The target is the Gnk2-homologous domain of putative cysteine-rich repeat secretory protein 16 from Arabidopsis thaliana.

Target sequence: DKDNDFCMSNKKKMNVDSFGEKWMTFLDNLVGIALKDHLYAAGDTRFGTKKLYGMVQCRLDIYNNSCRECVGHIAVKFQDCWHGKQGARVLGSGCNFRYELYPF

Starting minibinder sequence: SEYYKLIMLLAKFNMIAGEKSSEDFAKLGDALDKKSIKKIIKVSEKIVKKYIKKHKSDKKYAKLLKKLEKAVADLKAAN

The two are predicted to dock like this:
Amino acid sequence: DKDNDFCMSNKKKMNVDSFGEKWMTFLDNLVGIALKDHLYAAGDTRFGTKKLYGMVQCRLDIYNNSCRECVGHIAVKFQDCWHGKQGARVLGSGCNFRYELYPF
Amino acid sequence: SEYYKLIMLLAKFNMIAGEKSSEDFAKLGDALDKKSIKKIIKVSEKIVKKYIKKHKSDKKYAKLLKKLEKAVADLKAAN
């Protein structure tokens, strides 16, 4: 049931024009790592003069293509919540991701 | 998979172009939840056609829009 999906975001707005493209590329990379390492990955990437920290986790029983599809789905579903914000946590029934401008 | 490539490219374009969530994206989300490949293809084609029409003259998006067209075609060919 998808009614338990949710997004929490930092009210501080992101001032970097290319944020969306950078995050989606980084998230894609994290998903690739997670699929090779117990369905979890965390890391950071350079983002202008700062670092963008991220993590992704998929449920054990939905790995492979289902994990990737879940992550893409919740990213699209909740874009109005997270896009343009300095941090967010997005949770779905089969996966979740988080990003911040600070280590967590 | 062709599904993942299409979905991630759609999300990427949406973020880059500043597109807000729309009724068509809600339909795509529903199709994904129900795992309906035919509906995913149908809704994705509609979204991509709208993006092409809206951004046709903007060279900034031309490569990504071409990738989106290919991703939909690849998904159709696989199914």
């Amino acid at each position: 049931d998808k009614d338990n999906d949710f997004c929490m975001s930092n009210k501080k707005k992101m001032n970097v024009d290319s944020f969306g493209e950078k995050w989606m590329t980084f998230l894609d990379n994290l998903v690739g790592i997670a699929l090779k390492d117990h369905l979890y990955a965390a890391g950071d990437t350079r983002f202008g003069t700062k670092k963008l920290y991220g993590m992704v986790q998929c449920r054990l029983d939905i790995y492979n293509n289902s994990c990737r599809e879940c992550v893409g789905h919740i990213a699209v579903k909740f874009q109005d919540c997270w896009h343009g914000k300095q941090g967010a946590r997005v949770l779905g029934s089969g996966c979740n991701f988080r990003y911040e401008l600070y280590p967590f | 998979s062709e599904y993942y490539k299409l979905i991630m490219l759609l999300a990427k374009f949406n973020m880059i172009a500043g597109e807000k969530s729309s009724e068509d994206f809600a339909k795509l989300g529903d199709a994904l939840d129900k795992k309906s490949i035919k509906k995913i293809i149908k809704v994705s084609e509609k979204i991509v056609k709208k993006y092409i029409k809206k951004h046709k003259s903007d060279k900034k998006y031309a490569k990504l829009l071409k990738k989106l067209e290919k991703a939909v075609a690849d998904l159709k060919a696989a199914n």

All structures and outcomes here are computed predictions, not measurements, and real binding may differ.

## Step 1: S1G/M15F

Is the binder weaker or stronger with S1G/M15F? Weaker, by prediction. Binder Ser1 only grazes target Glu69, whereas Met15, in helix 1, lies against target Gly20, Gln79, Trp82 and His83 and has a backbone hydrogen bond with His83. The variant cannot be placed reliably on the target. A rigid ring may fit poorly where methionine bends, but this step cannot separate the two mutations.

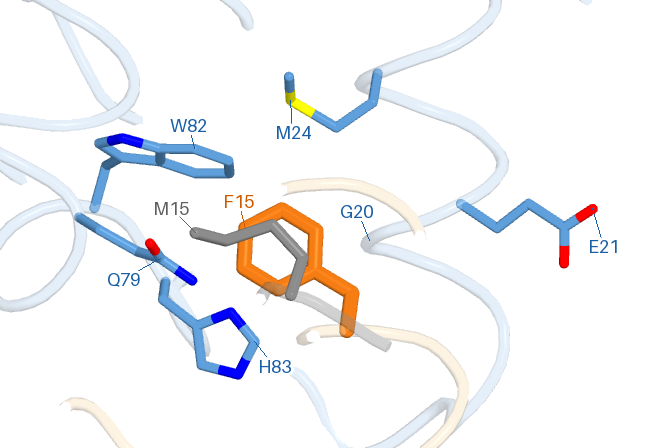
M15F near target Gly20, Gln79, Trp82 and His83, with the old side chain gray, the new one orange and target residues blue. Here and below, any dashes link polar atoms that lie close in one sampled model; some don't hold up in repeat predictions, and the text doesn't count them.

## Step 2: S21V

Is the S21V variant likely to gain or lose affinity? It is predicted to lose affinity. Binder Ser21, in the loop after helix 1, makes a backbone hydrogen bond with target Asp80. With valine, no dependable complex emerges. One possibility is that a branched, nonpolar side chain suits this loop and its acidic neighbor less well than a small polar one.

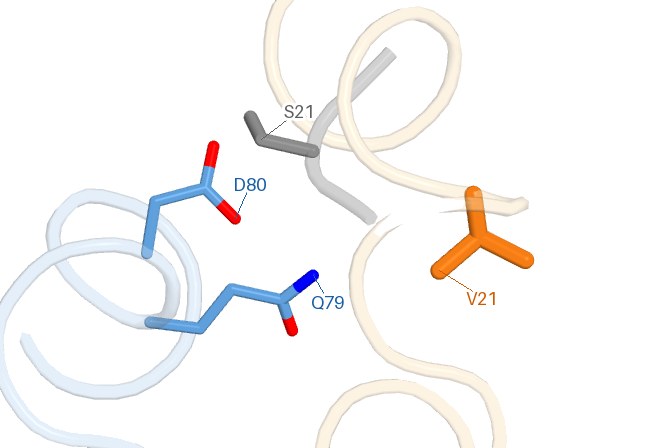
S21V, laid onto the parent's pose, beside target Gln79 and Asp80.

## Step 3: I7R

Would you regret ordering I7R? Probably; predicted binding gets worse. Binder Ile7, in helix 1, rests on target Gly72, where the lack of a side chain exposes the target helix's backbone. How the variant would sit is unclear, but a long, charged arginine plausibly finds too little room and too little water there.

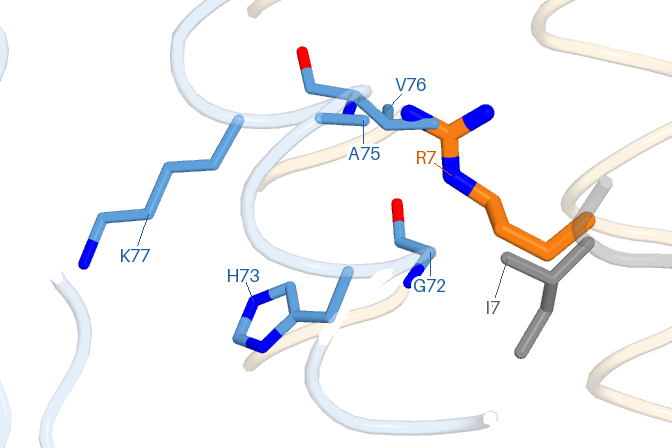
I7R, overlaid on the parent's pose, near target Gly72, His73 and Val76.

## Step 4: I16Y

Does I16Y impair binding? Yes, binding is expected to suffer. Binder Ile16, late in helix 1, touches target Glu21. The tyrosine variant has no trustworthy bound arrangement, so its contacts cannot be compared. The larger ring may simply be hard to accommodate.

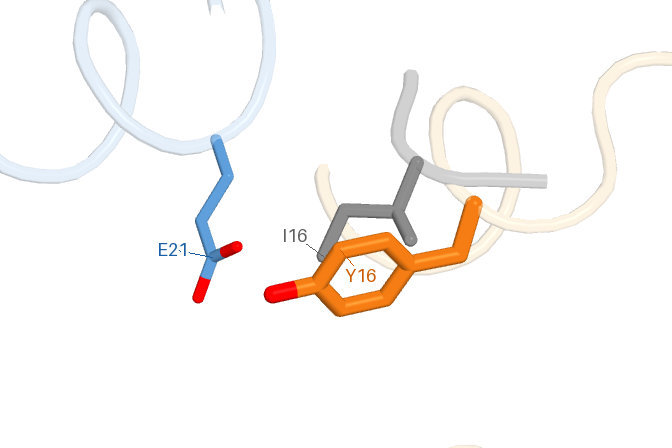
I16Y beside target Glu21.

## Step 5: M15R/D33N

Would M15R/D33N compromise the binder's hold? Yes, the modelled hold loosens. The mutations put a charge where binder Met15 meets target Trp82 and His83, and remove one from Asp33 in helix 2, which forms a salt bridge with target Lys2 and a hydrogen bond with target His73. Either could be costly, and the variant's position is too uncertain to tell which.

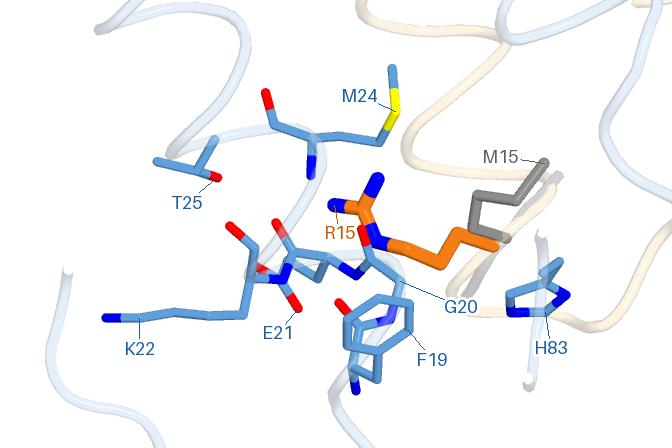
M15R, laid onto the parent's pose, among target Phe19, Gly20, Met24 and His83.

## Step 6: M8V

Does binding go down after M8V? Yes, it is predicted to go down. Binder Met8 extends from helix 1 to target Met24 and Asp28. Valine is shorter and less comfortable in a helix, so it may fail to span that gap, though the variant yields no reliable complex to confirm this.

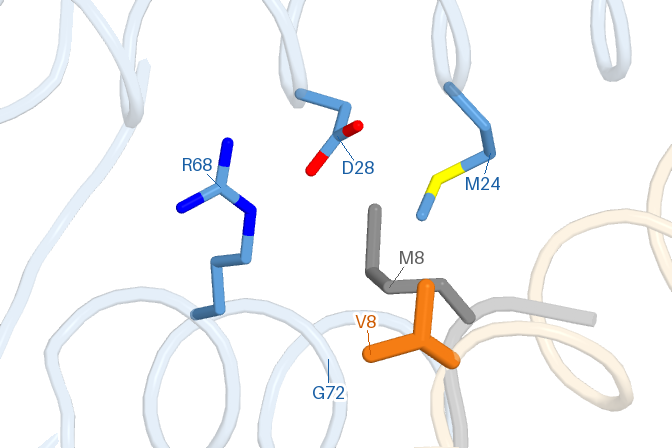
M8V near target Met24, Asp28, Arg68 and Gly72.

## Step 7: G29V

Does G29V make the binder weaker or stronger? Stronger, as computed. Binder Gly29, in helix 2, hardly reaches target His73, while valine settles against target Lys77. Elsewhere, binder Met8 gains contact with target Leu27, and binder Lys12 with target Met24. Valine probably fills empty space, since even a lysine offers a nonpolar stem to lean on. G29V is carried forward into the parent sequence, the best design so far.

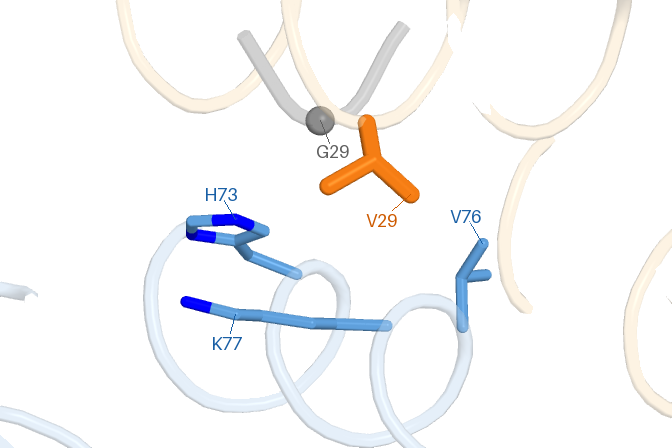
G29V near target His73, Val76 and Lys77.

## Step 8: D33K

Should D33K gain or lose affinity for the target? A loss is expected. In the parent sequence, binder Asp33 touches target Lys2 and His73 and hydrogen-bonds to the histidine. Reversing its charge leaves the binder without a clear placement, plausibly because the new lysine faces a positive patch that includes target Lys2 and Lys77.

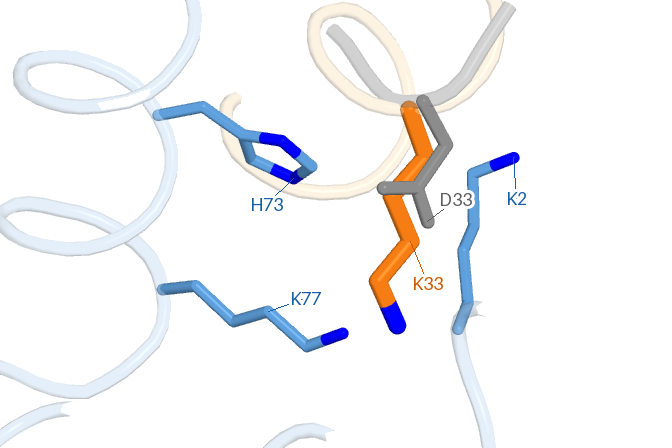
D33K, overlaid on the parent's pose, near target Lys2, His73 and Lys77.

## Step 9: M8F

Is M8F a mutation you would regret ordering? Probably, since computed binding worsens. Binder Met8 now contacts target Met24, Leu27 and Asp28. Phenylalanine keeps the position hydrophobic but gives no convincing complex. With the smaller valine also doing worse, shape and flexibility seem to matter here, beyond hydrophobicity alone.

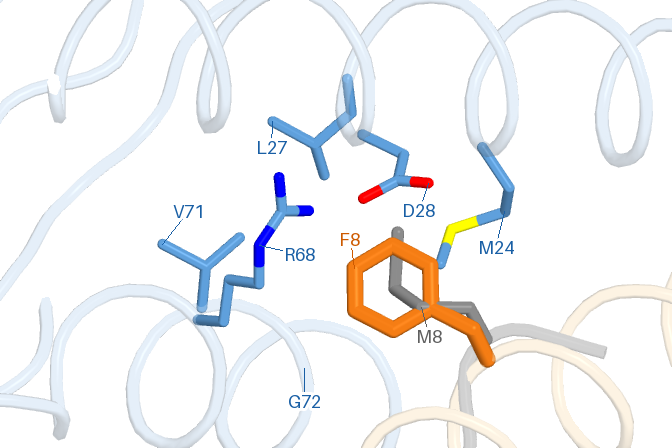
M8F near target Met24, Leu27 and Asp28.

## Step 10: K20Q/L28D

Is binding impaired by K20Q/L28D? Yes, severely, according to the prediction. Binder Lys20, in the loop, only brushes target Gln79 and Asp80, and binder Leu28, in helix 2, has no lasting target contact. The variant's placement is unresolved, and the contacts do not explain so large a loss. Aspartate in place of leucine may disturb the binder's own fold, but neither mutation is tested alone.

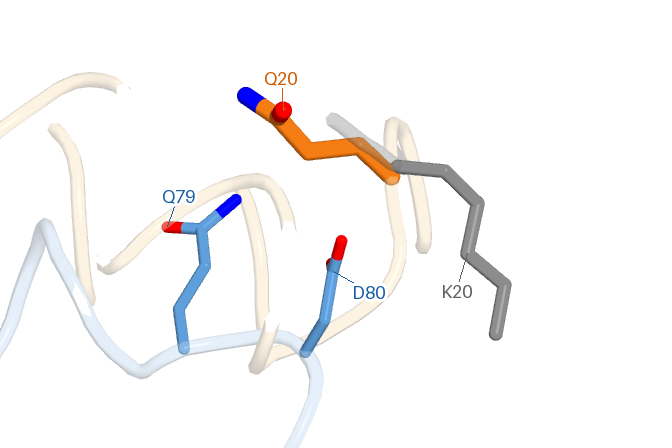
K20Q, laid onto the parent's pose, beside target Gln79 and Asp80.

## Step 11: L32P

Would L32P loosen the hold on the target? Unlikely; the predicted hold stays about the same. Binder Leu32, in helix 2, leans on target His73, whereas proline meets target Glu69. Binder Ala11 gains contact with target Ala75 and Val76, and binder Lys12 gains a salt bridge with target Glu21. In exchange, hydrogen bonds to target Gln79 and His83 disappear, as does binder Tyr4's packing against target Asp28. Proline usually strains a helix, yet here gains and losses appear to cancel. The parent sequence keeps Leu32.

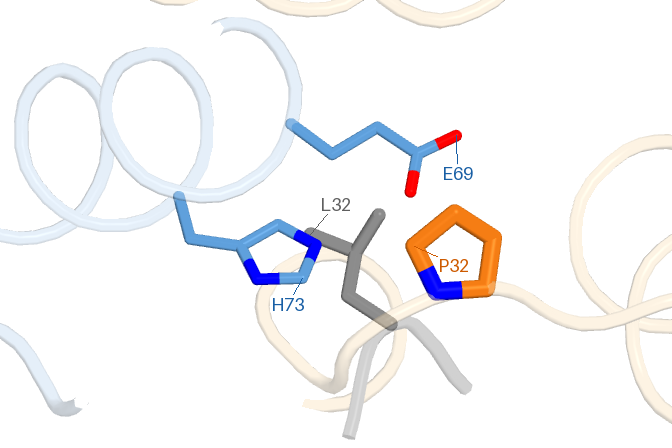
L32P near target Glu69 and His73, with the old binder laid onto the new pose.

## Step 12: M15F

After M15F on its own, does binding drop? Yes, modelled binding drops. Binder Met15 nestles among target Phe19, Gly20, Met24, Trp82 and His83, while the phenylalanine variant has no well-defined bound position. Unlike step 1, this isolates the mutation. Despite its aromatic lining, the site seems to disfavor a broad, stiff ring.

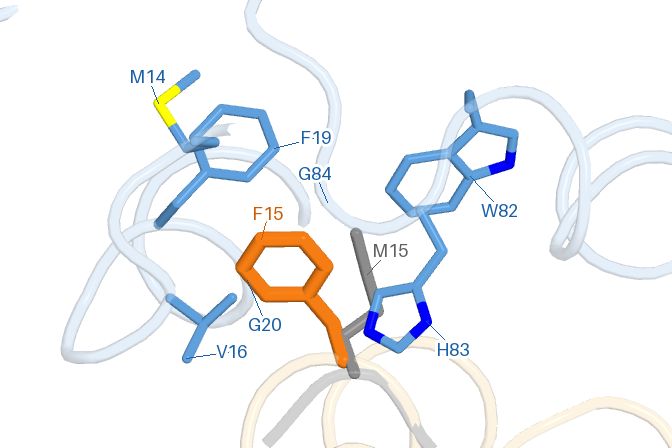
M15F among target Phe19, Gly20, Trp82 and His83.

## Step 13: E2D/K39E

Weaker or stronger with E2D/K39E? Stronger, the prediction says. Neither binder position 2, in the opening loop, nor position 39, in helix 3, touches the target consistently before or after. Binder Tyr4 even loses its packing against target Asp28, and binder Ser21 its backbone hydrogen bond with target Asp80. The contacts do not explain the gain, and neither mutation can claim it alone. Both join the parent sequence.

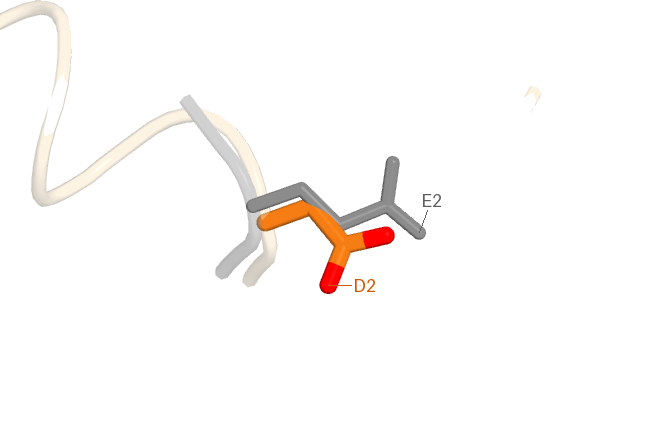
E2D, with no target residue close enough to be drawn.

## Step 14: I7A

Is affinity likely to rise or fall with I7A? It is predicted to rise sharply. Binder Ile7 touches target Gly72 and Val76, and alanine keeps only Gly72. Around it, binder Tyr4 trades target Gly72 for Val71, binder Ala11 reaches target Ala75, and binder Asp2 forms a salt bridge with target Arg68. A small side chain opposite glycine probably lets the helices nest better, which also fits arginine's result in step 3. I7A enters the parent sequence.

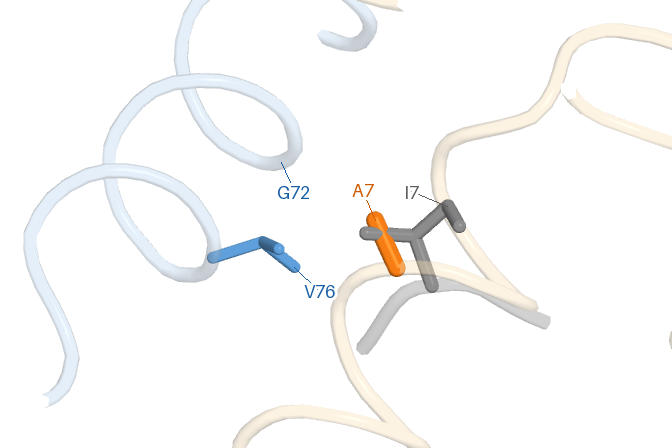
I7A opposite target Gly72 and Val76.

## Step 15: K12W

Would ordering K12W be cause for regret? Probably; predicted binding gets far worse. Binder Lys12, in helix 1, lies along target Glu21 and Met24 and pairs its charge with Glu21. Tryptophan cannot make that salt bridge and adds considerable bulk. Both effects may contribute, although no credible bound structure is available for the variant.

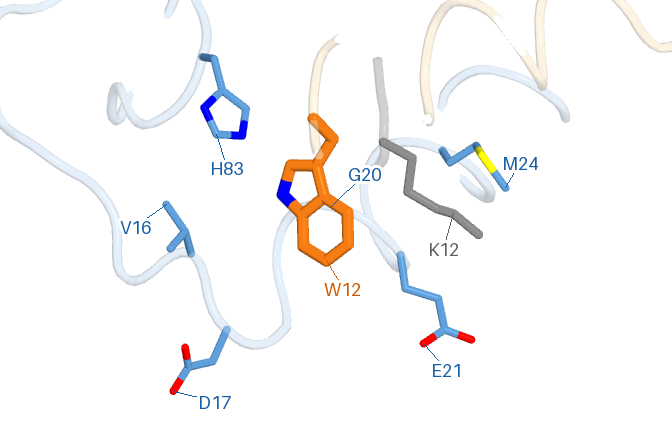
K12W near target Gly20, Glu21, Met24 and His83.

## Step 16: M8L

Does M8L impair binding to the target? Yes, computed binding is impaired. Leucine keeps binder Met8's contacts with target Met24 and Asp28 but misses Leu27, and binder Ala11 loses touch with target Ala75. Together with valine and phenylalanine, this suggests that the site needs methionine's long, slender, unbranched chain.

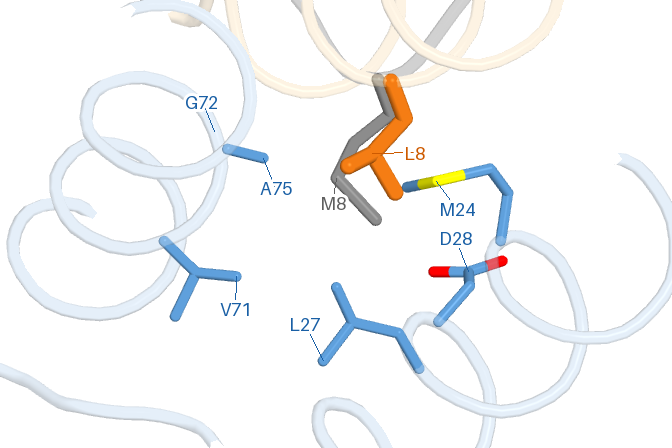
M8L near target Met24, Leu27, Asp28 and Ala75.

## Step 17: D2G

Is D2G likely to compromise the hold? No, the hold is expected to stay much the same. Binder Asp2 forms a salt bridge with target Arg68 but also sits against the like-charged target Glu69. Glycine barely meets Glu69, while binder Tyr3 gains a backbone hydrogen bond with it. Losing an attraction and a repulsion together may roughly even out. The parent sequence retains Asp2.

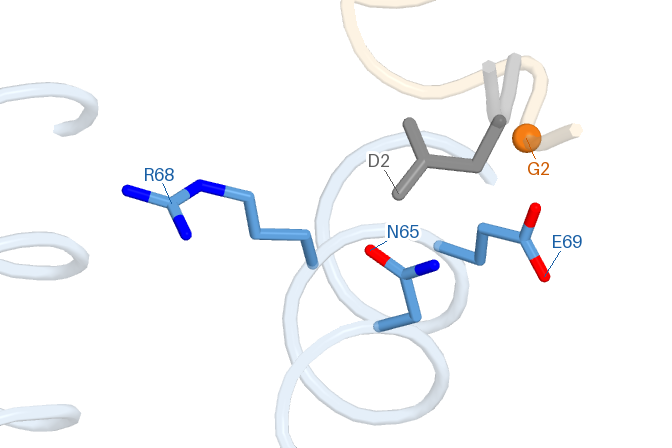
D2G near target Asn65, Arg68 and Glu69.

## Step 18: M15L

Does binding go down with M15L? No, it is predicted to stay level. Leucine touches the same target residues as binder Met15, namely Phe19, Gly20, Trp82 and His83, and binder Ile16 gains contact with target Gly20. This site apparently accepts either nonaromatic hydrophobic chain, although the same swap is costly at binder position 8. Met15 stays in the parent sequence.

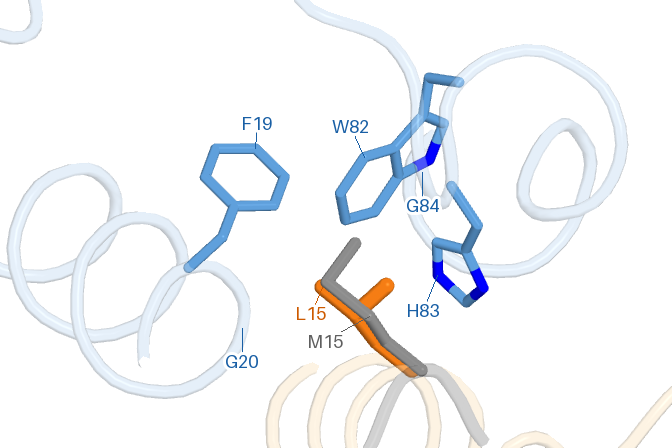
M15L among target Phe19, Gly20, Trp82 and His83.

## Step 19: Y4V/N14A

Is the binder with Y4V/N14A weaker or stronger? Much weaker, as modelled. In helix 1, binder Tyr4 hydrogen-bonds to target Asp28 and lies against Val31, Arg68 and Val71, while valine reaches only target Arg68 and Glu69. Binder Ala14 still touches target Gln79 but lacks Asn14's hydrogen bond to it.

Elsewhere, binder Ser1, Met8 and Met15 gain contacts with target Arg68, Gly72 and Phe78, respectively, while binder Asp2, Ala7 and Met15 lose theirs with target Arg68, Gly72 and His83. The missing hydrogen bonds and ring probably matter, but each mutation's share is unknown. Neither is kept.

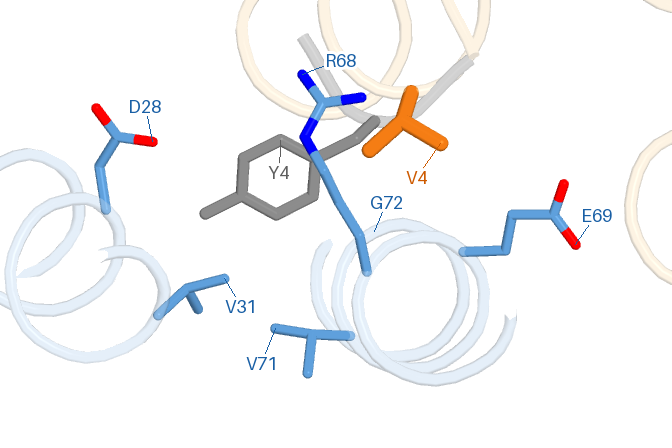
Y4V near target Asp28, Val31, Arg68, Glu69 and Val71.

## What this target wants

The best design overall carries E2D/I7A/G29V/K39E and is predicted to bind far better than the starting one.

Final sequence: SDYYKLAMLLAKFNMIAGEKSSEDFAKLVDALDKKSIKEIIKVSEKIVKKYIKKHKSDKKYAKLLKKLEKAVADLKAAN

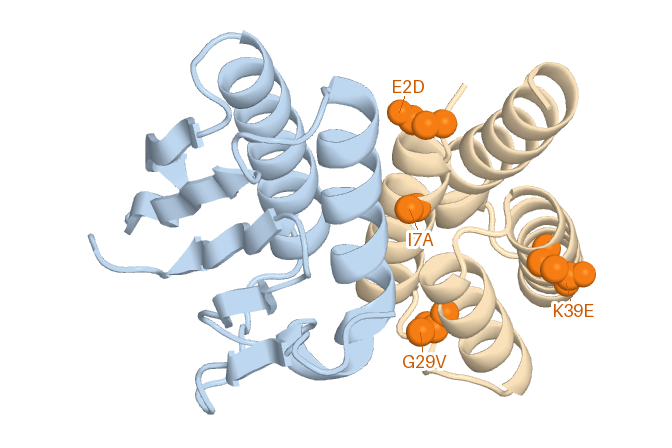
The final complex, with the target pale blue, the binder pale orange and side chains that differ from the start as orange spheres.

The predictions favor a binder whose first helix matches the target's shape closely. That means a small alanine at position 7 opposite target Gly72, methionine at 8 reaching target Met24 and Leu27, and methionine or leucine at 15 beside target Phe19, Trp82 and His83. They also favor keeping binder Lys12 for target Glu21, and binder Tyr4 and Asn14, tested only together, for hydrogen bonds to target Asp28 and Gln79.

Beyond that helix, the preferred binder has a small polar serine at 21 near target Asp80, valine at 29 against target Lys77, and an acidic residue at 33 by target His73 and Lys77. Binder positions 2 and 32 appear more forgiving.

The predictions argue against aromatic replacements at binder positions 8, 12, 15 and 16, branched chains at 8 and 21, and positive charge at 7 or 33. More tentatively, they also caution against putting a charge in place of binder Leu28, which may support the binder's own fold.